Q: How does an antibody grip a helix whose small alanines offer little to hold, flanked by charges of both signs? That is the problem on this Streptomyces GntR family transcriptional regulator.

Target: MPDRDLPPYRRIADDLRAAIATAKLAPGEKLKSENELKDLYGTTRVTVRKALALLKADGLLISEQGRGVFVRQ

Starting Fv: VH: EVQLQQSGAELVKPGASVKISCKASGYTFTDVSINWVKQSRGKSLEWIGYINTGKGYTNYNQRFKGKATLTVDKSSSTAYIQLNSLTSEDSAVYYCARVYYDYGILEEYWGQGTSVTVSS VL: DIVMTQTTSSLSASLGDRVTISCRASQDIYYLLNWYQQKPDGTVKLLLYYASDLQSGVPSRFSGSGSGTDYSLTISNLEPEDIATYYCQQYRSLTQTFGGGTKLEIK

A model of the two together, with the target as the first chain:
């Protein structure tokens, strides 16, 4: 694969954007926890949080306190 | 190997409804999406929306809310689009496309298209 | 909606040529872009996803490049079966959109 010189949090954000666009993650679906995503991507929780912050800023994800992070409807 | 067979051409009167089928073979009908795309004569492709085949979630282009309804029948591996209150502006070819995504790998295959002609 | 613009509506080229088709997004789409081929008979195939990744079975003479708002499809060593219209599509946003298409004719 061509090397897109991107920081890890951007690569994770791009993967999650693609998962949302393809309905792998559907509207209203709850995301895996930060710890689960950390393990899945082989990274740190800080890196995962940066990726999720990008997607929240883009309006793709919403946090619901005490319930987790969801794909926005 | 993966095939999407769409139902045949439709000639309908204004105000009617039509339901187009998209039958899939050669893949599992779980956690993929069936996307629908409109192409008016001589024009670009226009994304209508998708339906997730496993969970039934939908995502619609705002322009098609109220016009199009997407459904699936898991037992027959068939997706449907219903188009309501047809006008001449709905005359187009309608495509279905099966999209699978898993961690950086995307697979996408299209049906042959279904022509809808709304005659005055 | 993110507007995708293909400013060149048609191209003519000779067999064996290398052609480049451009696509511009109205905002950064972070490589979340597909390229499609539509044959004259209406058959549509995905060529590339994530701006430059080939779908299985697509010949390597198709390649993609770009970043940010500006993306390109390059077809090297044109063959007769490459007569088609080529569309870009963004999937960065929930509402996906296509470019206007670029029709490729071979002399």
């Amino acid at each position: 694969m061509p090397d897109r010189d991107l920081p890890p949090y951007r690569r994770i954000a791009d993967d999650l954007r693609a998962a949302i666009a393809t309905a792998k993650l559907a509207p209203g679906e709850k995301l895996k926890s930060e710890n689960e995503l950390k393990d899945l991507y082989g990274t740190t929780r800080v890196t995962v949080r940066k990726a999720l912050a990008l997607l929240k800023a883009d309006g793709l994800l919403i946090s619901e306190q005490g319930r987790g992070v969801f794909v926005r409807q | 190997e993966v095939q999407l067979q769409q139902s045949g051409a439709e000639l309908v009167k204004p105000g009617a409804s039509v339901k187009i089928s998209c039958k899939a073979s050669g893949y599992t009908f779980t956690d993929v999406s069936i996307n629908w795309v409109k192409q008016s004569r001589g024009k670009s492709l226009e994304w209508i929306g998708y339906i997730n085949t496993g969970k039934g979630y939908t995502n619609y282009n705002q322009r098609f809310k109220g016009k199009a309804t997407l459904t699936v029948d898991k037992s027959s591996s068939t997706a449907y689009i219903q188009l309501n209150s047809l006008t001449s502006e709905d005359s187009a070819v309608y495509y279905c496309a099966r999209v699978y995504y898993d961690y950086g790998i995307l697979e996408e295959y299209w049906g042959q298209g279904t022509s809808v002609t709304v005659s005055s | 909606d993110i507007v995708m613009t293909q400013t060149t509506s048609s191209l003519s080229a000779s067999l064996g040529d290398r052609v480049t088709i451009s696509c511009r997004a109205s905002q950064d789409i972070y490589y979340l872009l597909n390229w499609y081929q539509q044959k004259p008979d209406g058959t549509v195939k995905l060529l590339l996803y994530y701006a430059s990744d080939l779908q299985s079975g697509v010949p390597s003479r198709f390649s993609g490049s770009g970043s940010g708002t500006d993306y390109s499809l390059t077809i090297s060593n044109l063959e007769p079966e490459d007569i088609a219209t080529y569309y870009c599509q963004q999937y960065r946003s929930l509402t996906q959109t296509f470019g206007g298409g670029t029709k490729l004719e071979i002399k």

A: It has to fit a shallow surface while satisfying the polar groups nearby. The effects on binding described here, like the structures, are computed rather than measured. HC and LC mark the binder's heavy and light chains, each numbered sequentially; unprefixed residues are the target's.

Q: The first trial combines HC Y57R, Y101L and Y103F. These tyrosines touch, respectively, Ala26, the helix from Asp15 to Thr22, and Leu40. Would you expect a looser hold?

A: Yes, the predicted hold is far looser. No reliable pose emerges. Losing the broad helix contact of HC Tyr101 may matter, but no mutation is isolated.

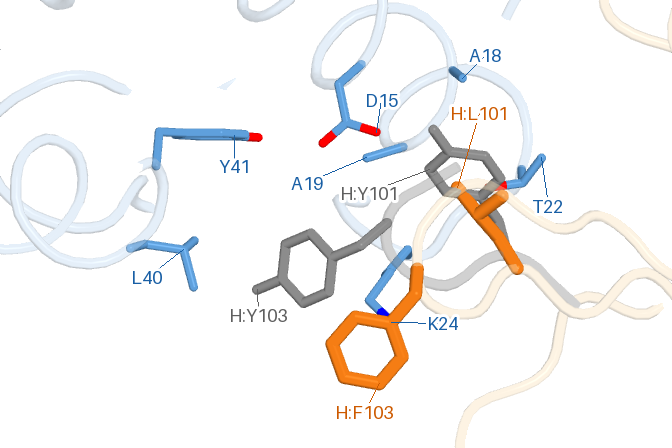
HC Y101L and Y103F near Asp15, Thr22 and Leu40, with old side chains gray, new ones orange and target residues blue. Dashes in these pictures mark polar contacts in a single prediction; only those that persist from model to model count as bonds in the text.

Q: HC Asn52 hydrogen-bonds to the Ala23 backbone, while LC Arg92 pairs with Asp58 beside Arg17. Do HC N52H and LC R92Y compromise recognition?

A: No, predicted recognition improves, and this becomes the reference, the design that further mutations build on. HC His52 rests against Ala23, and LC Tyr92 lies along Arg17 and hydrogen-bonds to it. Relieving repulsion between the arginines plausibly helps, though either mutation could contribute.

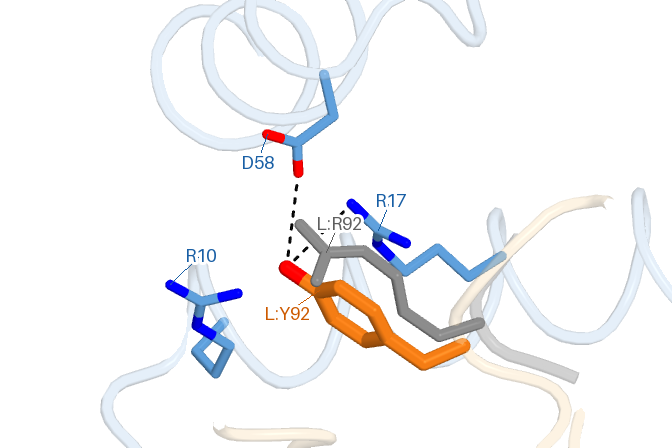
LC R92Y beside Arg17 and Asp58.

Q: LC Ser52 hydrogen-bonds to Arg4. Is binding enhanced by LC S52Y?

A: Yes, it is enhanced in the model, and the mutation is kept. The ring covers Pro2, Asp3 and Arg4, and that broader contact probably outweighs the lost hydrogen bond.

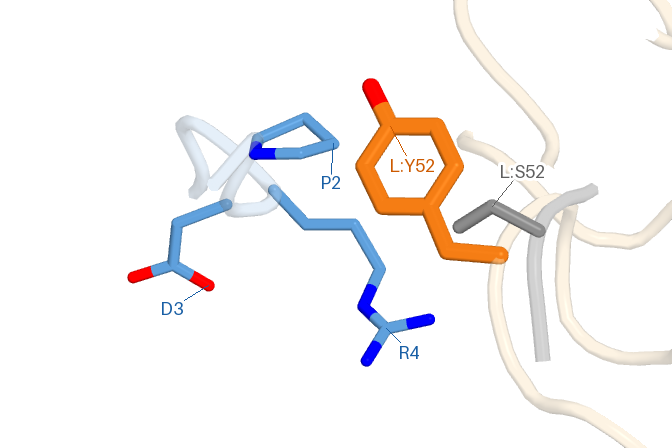
LC S52Y beside Pro2, Asp3 and Arg4.

Q: HC Tyr57 touches Ala26 and Pro27, LC Leu32 meets Asp14 and Arg17, and LC Tyr52 covers Pro2 through Arg4. True or false: HC Y57A with LC L32H and Y52L would cost some binding.

A: False; predicted binding is retained, and the reference stays. HC Ala57 keeps Pro27, LC His32 keeps both partners, and LC Leu52 keeps only Arg4. New contacts from HC Tyr50 to Ala21 and HC His52 to Ala26 may offset the losses.

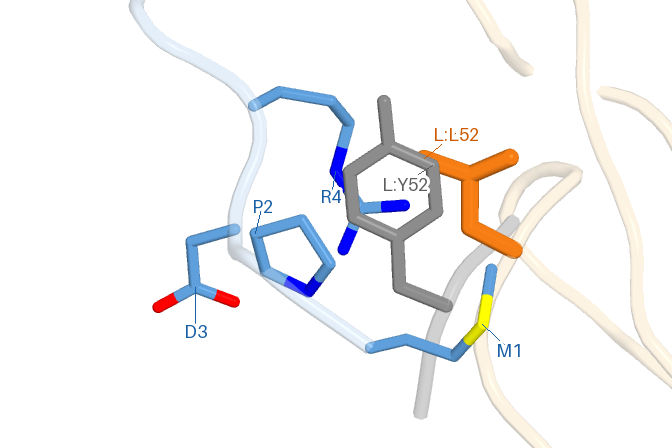
LC Y52L beside Pro2, Asp3 and Arg4.

Q: Would you expect LC L32Y, replacing the leucine against Asp14 and Arg17, to loosen the hold?

A: Yes, the modelled hold loosens. The tyrosine meets Arg17, Ala18 and Ala21, while HC Tyr50 loses its hydrogen bond to Ile20. The bulkier ring seems to shift the whole binder.

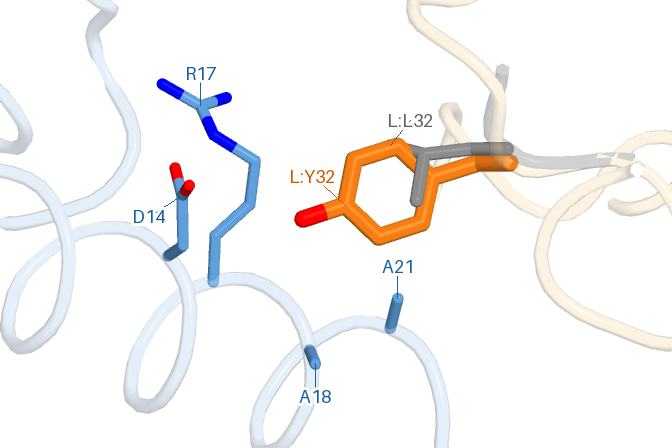
LC L32Y near Asp14, Arg17 and Ala21, with the old binder laid onto the new pose.

Q: LC Asp53 forms a salt bridge with Arg4. Does LC D53N compromise recognition?

A: Yes, predicted recognition suffers greatly. The neutral asparagine finds no lasting partner, and LC Tyr31 and LC Tyr50 also lose contacts with Arg4. In this particular design, the charge may keep that arginine positioned for its neighbours.

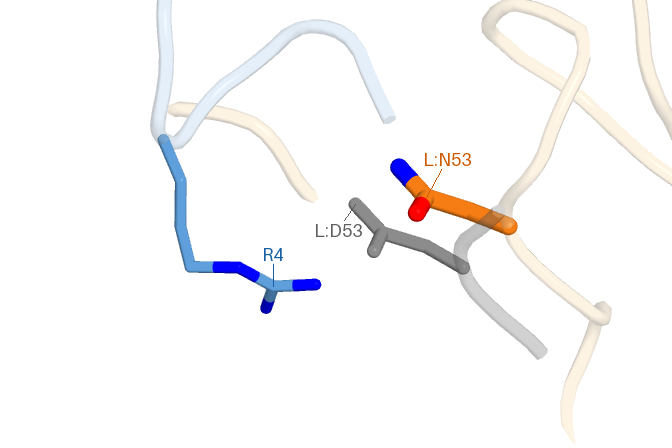
LC D53N beside Arg4.

Q: HC Ser33 hydrogen-bonds to the Thr22 backbone, LC Tyr30 to Arg10, and LC Tyr92 to Arg17. Is binding enhanced by HC S33D with LC Y30E and Y92E?

A: No, computed binding is greatly diminished. LC Glu92 gains a salt bridge with Arg17, but HC Asp33 merely touches Thr22, and LC Glu30 sits against Asp14. Repulsion there and lost hydrogen bonds probably outweigh the new pairing.

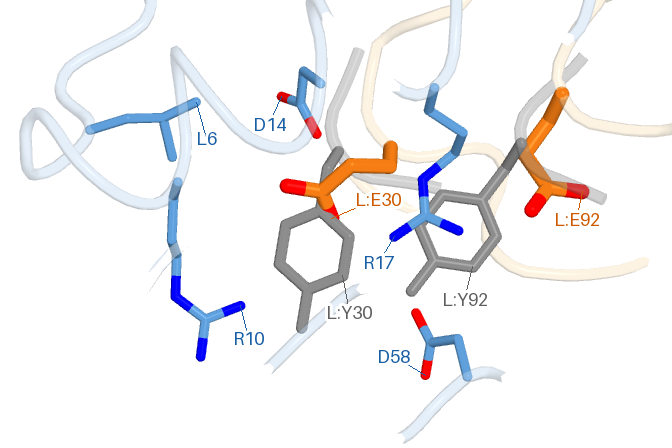
LC Y30E and Y92E among Arg10, Asp14 and Arg17.

Q: LC Tyr30 leans on Arg10, and LC Leu32 on Asp14 and Arg17. True or false: LC Y30S with L32H would cost some binding.

A: False; binding is predicted to stay about level, and neither mutation is kept. The serine hydrogen-bonds to Arg10 and Asp14, and the histidine to the Asp14 backbone, perhaps compensating for the lost tyrosine packing.

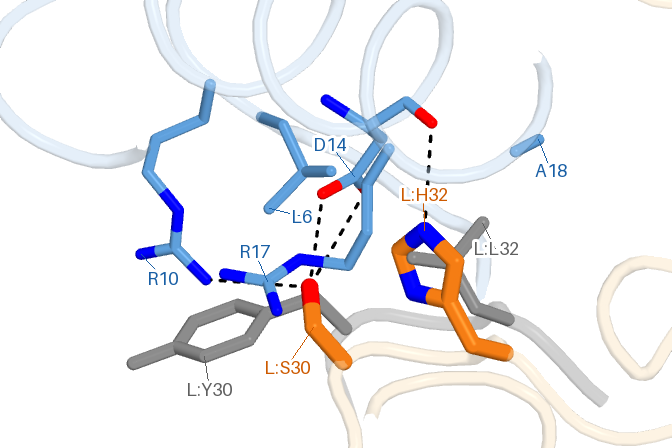
LC Y30S and L32H among Arg10, Asp14 and Arg17.

Q: LC Tyr31 lies along Arg4 through Leu6, and LC Tyr50 hydrogen-bonds to Arg4 and Asp14. Would you expect LC Y31G with Y50E to loosen the hold?

A: Yes, the expected hold is much looser. The glycine makes no stable contact, the glutamate only grazes Ala18, and LC Tyr52 and LC Asp53 lose Arg4. Together, the two rings probably organise this loop of the target.

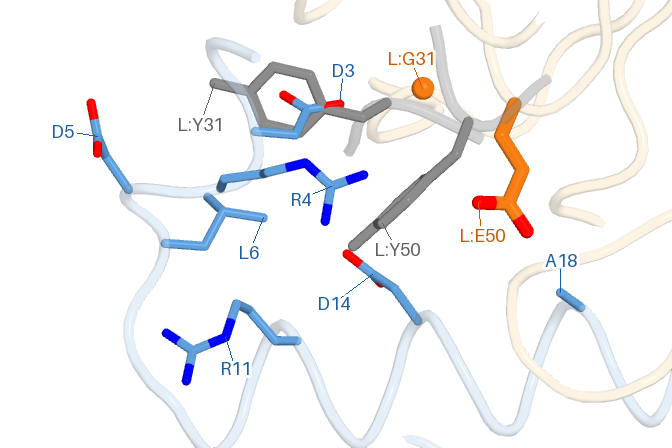
LC Y31G and Y50E near Arg4, Leu6 and Asp14.

Q: HC Tyr101 spans Asp15 to Lys24, LC Tyr50 links Arg4 and Asp14, and LC Tyr92 holds Arg17. Does HC Y101R with LC Y50W and Y92H compromise recognition?

A: Yes, severely, by prediction. Without a trustworthy pose, contacts cannot explain the loss or apportion blame.

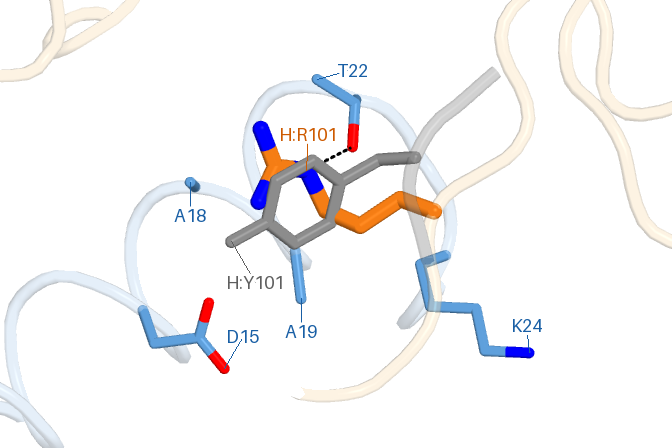
HC Y101R near Asp15, Ala18 and Thr22.

Q: Is binding enhanced by LC L32H alone, replacing the leucine that touches Asp14 and Arg17?

A: No, predicted binding is diminished. Histidine keeps both partners, but HC Tyr57 loses Pro27 and HC Tyr101 loses Lys24. The local contacts don't explain this; accompanying mutations may have masked the cost in earlier trials.

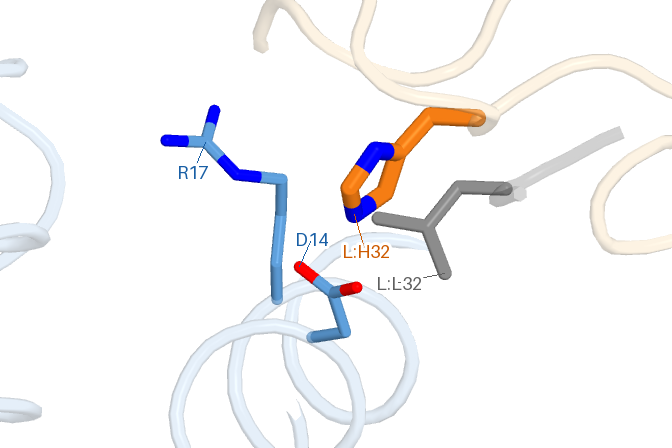
LC L32H beside Asp14 and Arg17.

Q: HC Val99 rests on Thr22, HC Leu106 just brushes it, and LC Tyr30 holds Arg10. True or false: HC V99P and L106H with LC Y30D would cost some binding.

A: True, much of the predicted binding is lost, and no dependable pose remains. Proline might distort the HC loop, or aspartate might repel Asp14, but both are conjecture.

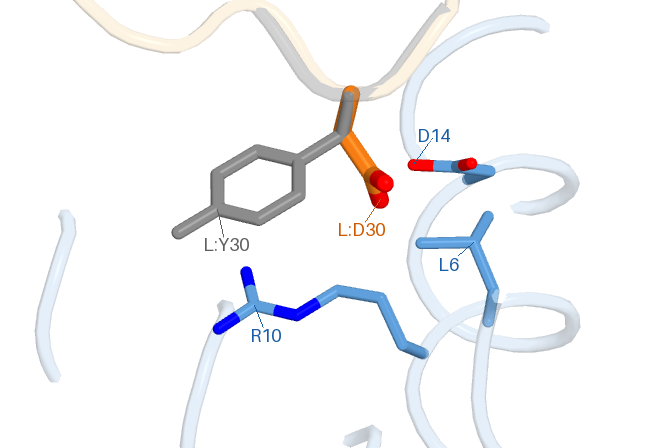
LC Y30D near Arg10 and Asp14, with the variant laid onto the earlier design's pose.

Q: HC Tyr57 touches Ala26 and Pro27, HC Tyr103 touches Leu40, and LC Tyr30 touches Arg10. Would you expect HC Y57A and Y103K with LC Y30S to loosen the hold?

A: No, the modelled hold tightens, making this the reference. LC Ser30 hydrogen-bonds to Asp14, HC Ala57 keeps Pro27, and HC Lys103 has no persistent partner. HC Tyr50 gains Ala21 and HC His52 gains Ala26, although HC Tyr101 loses Lys24. Trimming the rim may let the centre settle, but no single mutation can be credited.

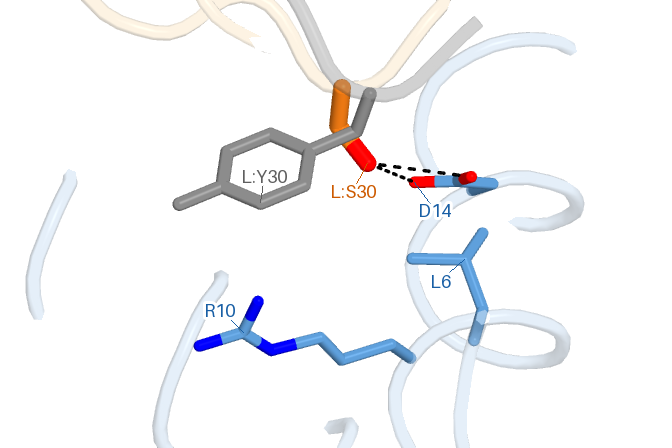
LC Y30S near Leu6, Arg10 and Asp14.

Q: LC Leu94 sits against Leu60. Does LC L94I compromise recognition?

A: No, predicted recognition is essentially unaffected, and the reference stays. Isoleucine also reaches Leu60, and HC Tyr101 regains Lys24. Either hydrophobic shape apparently serves.

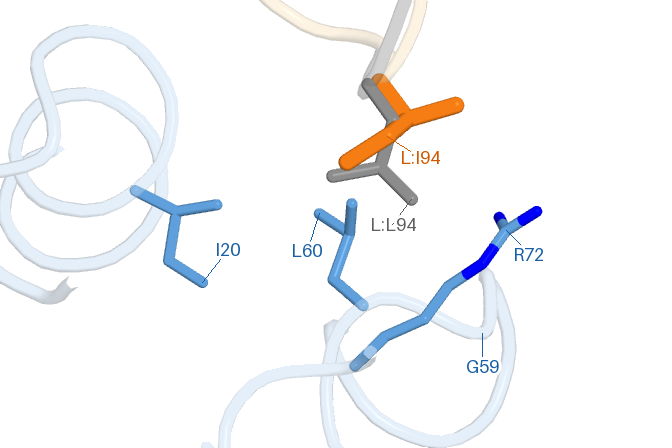
LC L94I near Ile20 and Leu60.

Q: LC Asp53 still pairs with Arg4. Is binding enhanced by LC D53N in the present reference?

A: No, computed binding is essentially unaltered, so the aspartate stays. The salt bridge disappears, LC Tyr31 and LC Tyr50 lose Arg4, and LC Tyr52 picks up Met1. These contacts don't explain why the same mutation is so costly earlier; its effect appears to depend on the surrounding design.

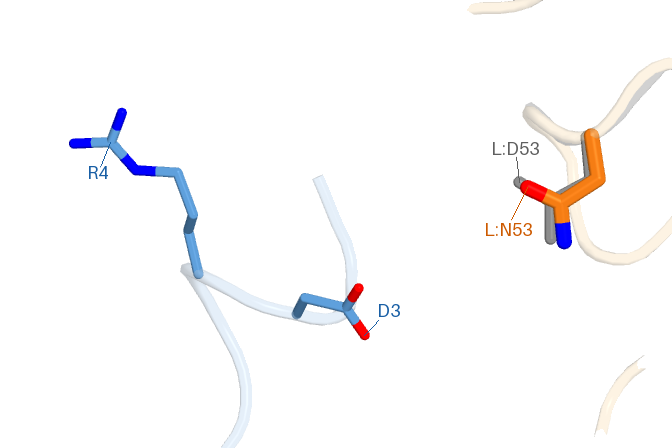
LC D53N beside Asp3 and Arg4.

Q: Which design is best overall?

A: The one carrying HC N52H, Y57A and Y103K with LC Y30S, S52Y and R92Y. It is predicted to bind far better than the start, with a confidently modelled interface.

Final Fv: VH: EVQLQQSGAELVKPGASVKISCKASGYTFTDVSINWVKQSRGKSLEWIGYIHTGKGATNYNQRFKGKATLTVDKSSSTAYIQLNSLTSEDSAVYYCARVYYDKGILEEYWGQGTSVTVSS VL: DIVMTQTTSSLSASLGDRVTISCRASQDISYLLNWYQQKPDGTVKLLLYYAYDLQSGVPSRFSGSGSGTDYSLTISNLEPEDIATYYCQQYYSLTQTFGGGTKLEIK

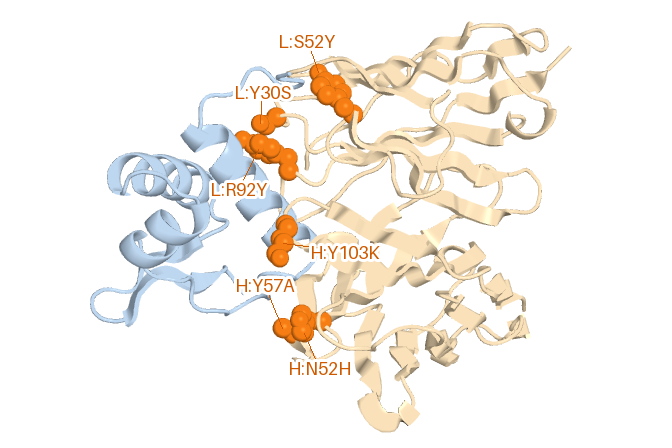
The whole final complex, target pale blue and binder pale orange, with side chains that differ from the start as orange spheres.

Q: What does this target want from a binder?

A: The predictions favor tyrosines over the alanine-rich helix, at HC 50, HC 101 and LC 91, with HC Ser33 and LC Gln96 hydrogen-bonding to its backbone. They also favor tyrosines around the arginines: LC 31, 50 and 52 at Arg4, and LC 92 at Arg17. Only LC Tyr52 shows a gain in isolation.

Around these, HC Lys55, HC Asp102 and LC Asp53 pair with Glu29, Lys24 and Arg4, though the last pairing varies in importance. Small residues can serve at HC 57 and LC 30, leucine is preferred at LC 32, and leucine or isoleucine suits LC 94.

The predictions argue against tyrosine at LC 32 and, from combined mutations only, against acids near Asp14 or replacing HC Tyr101 and LC Tyr50.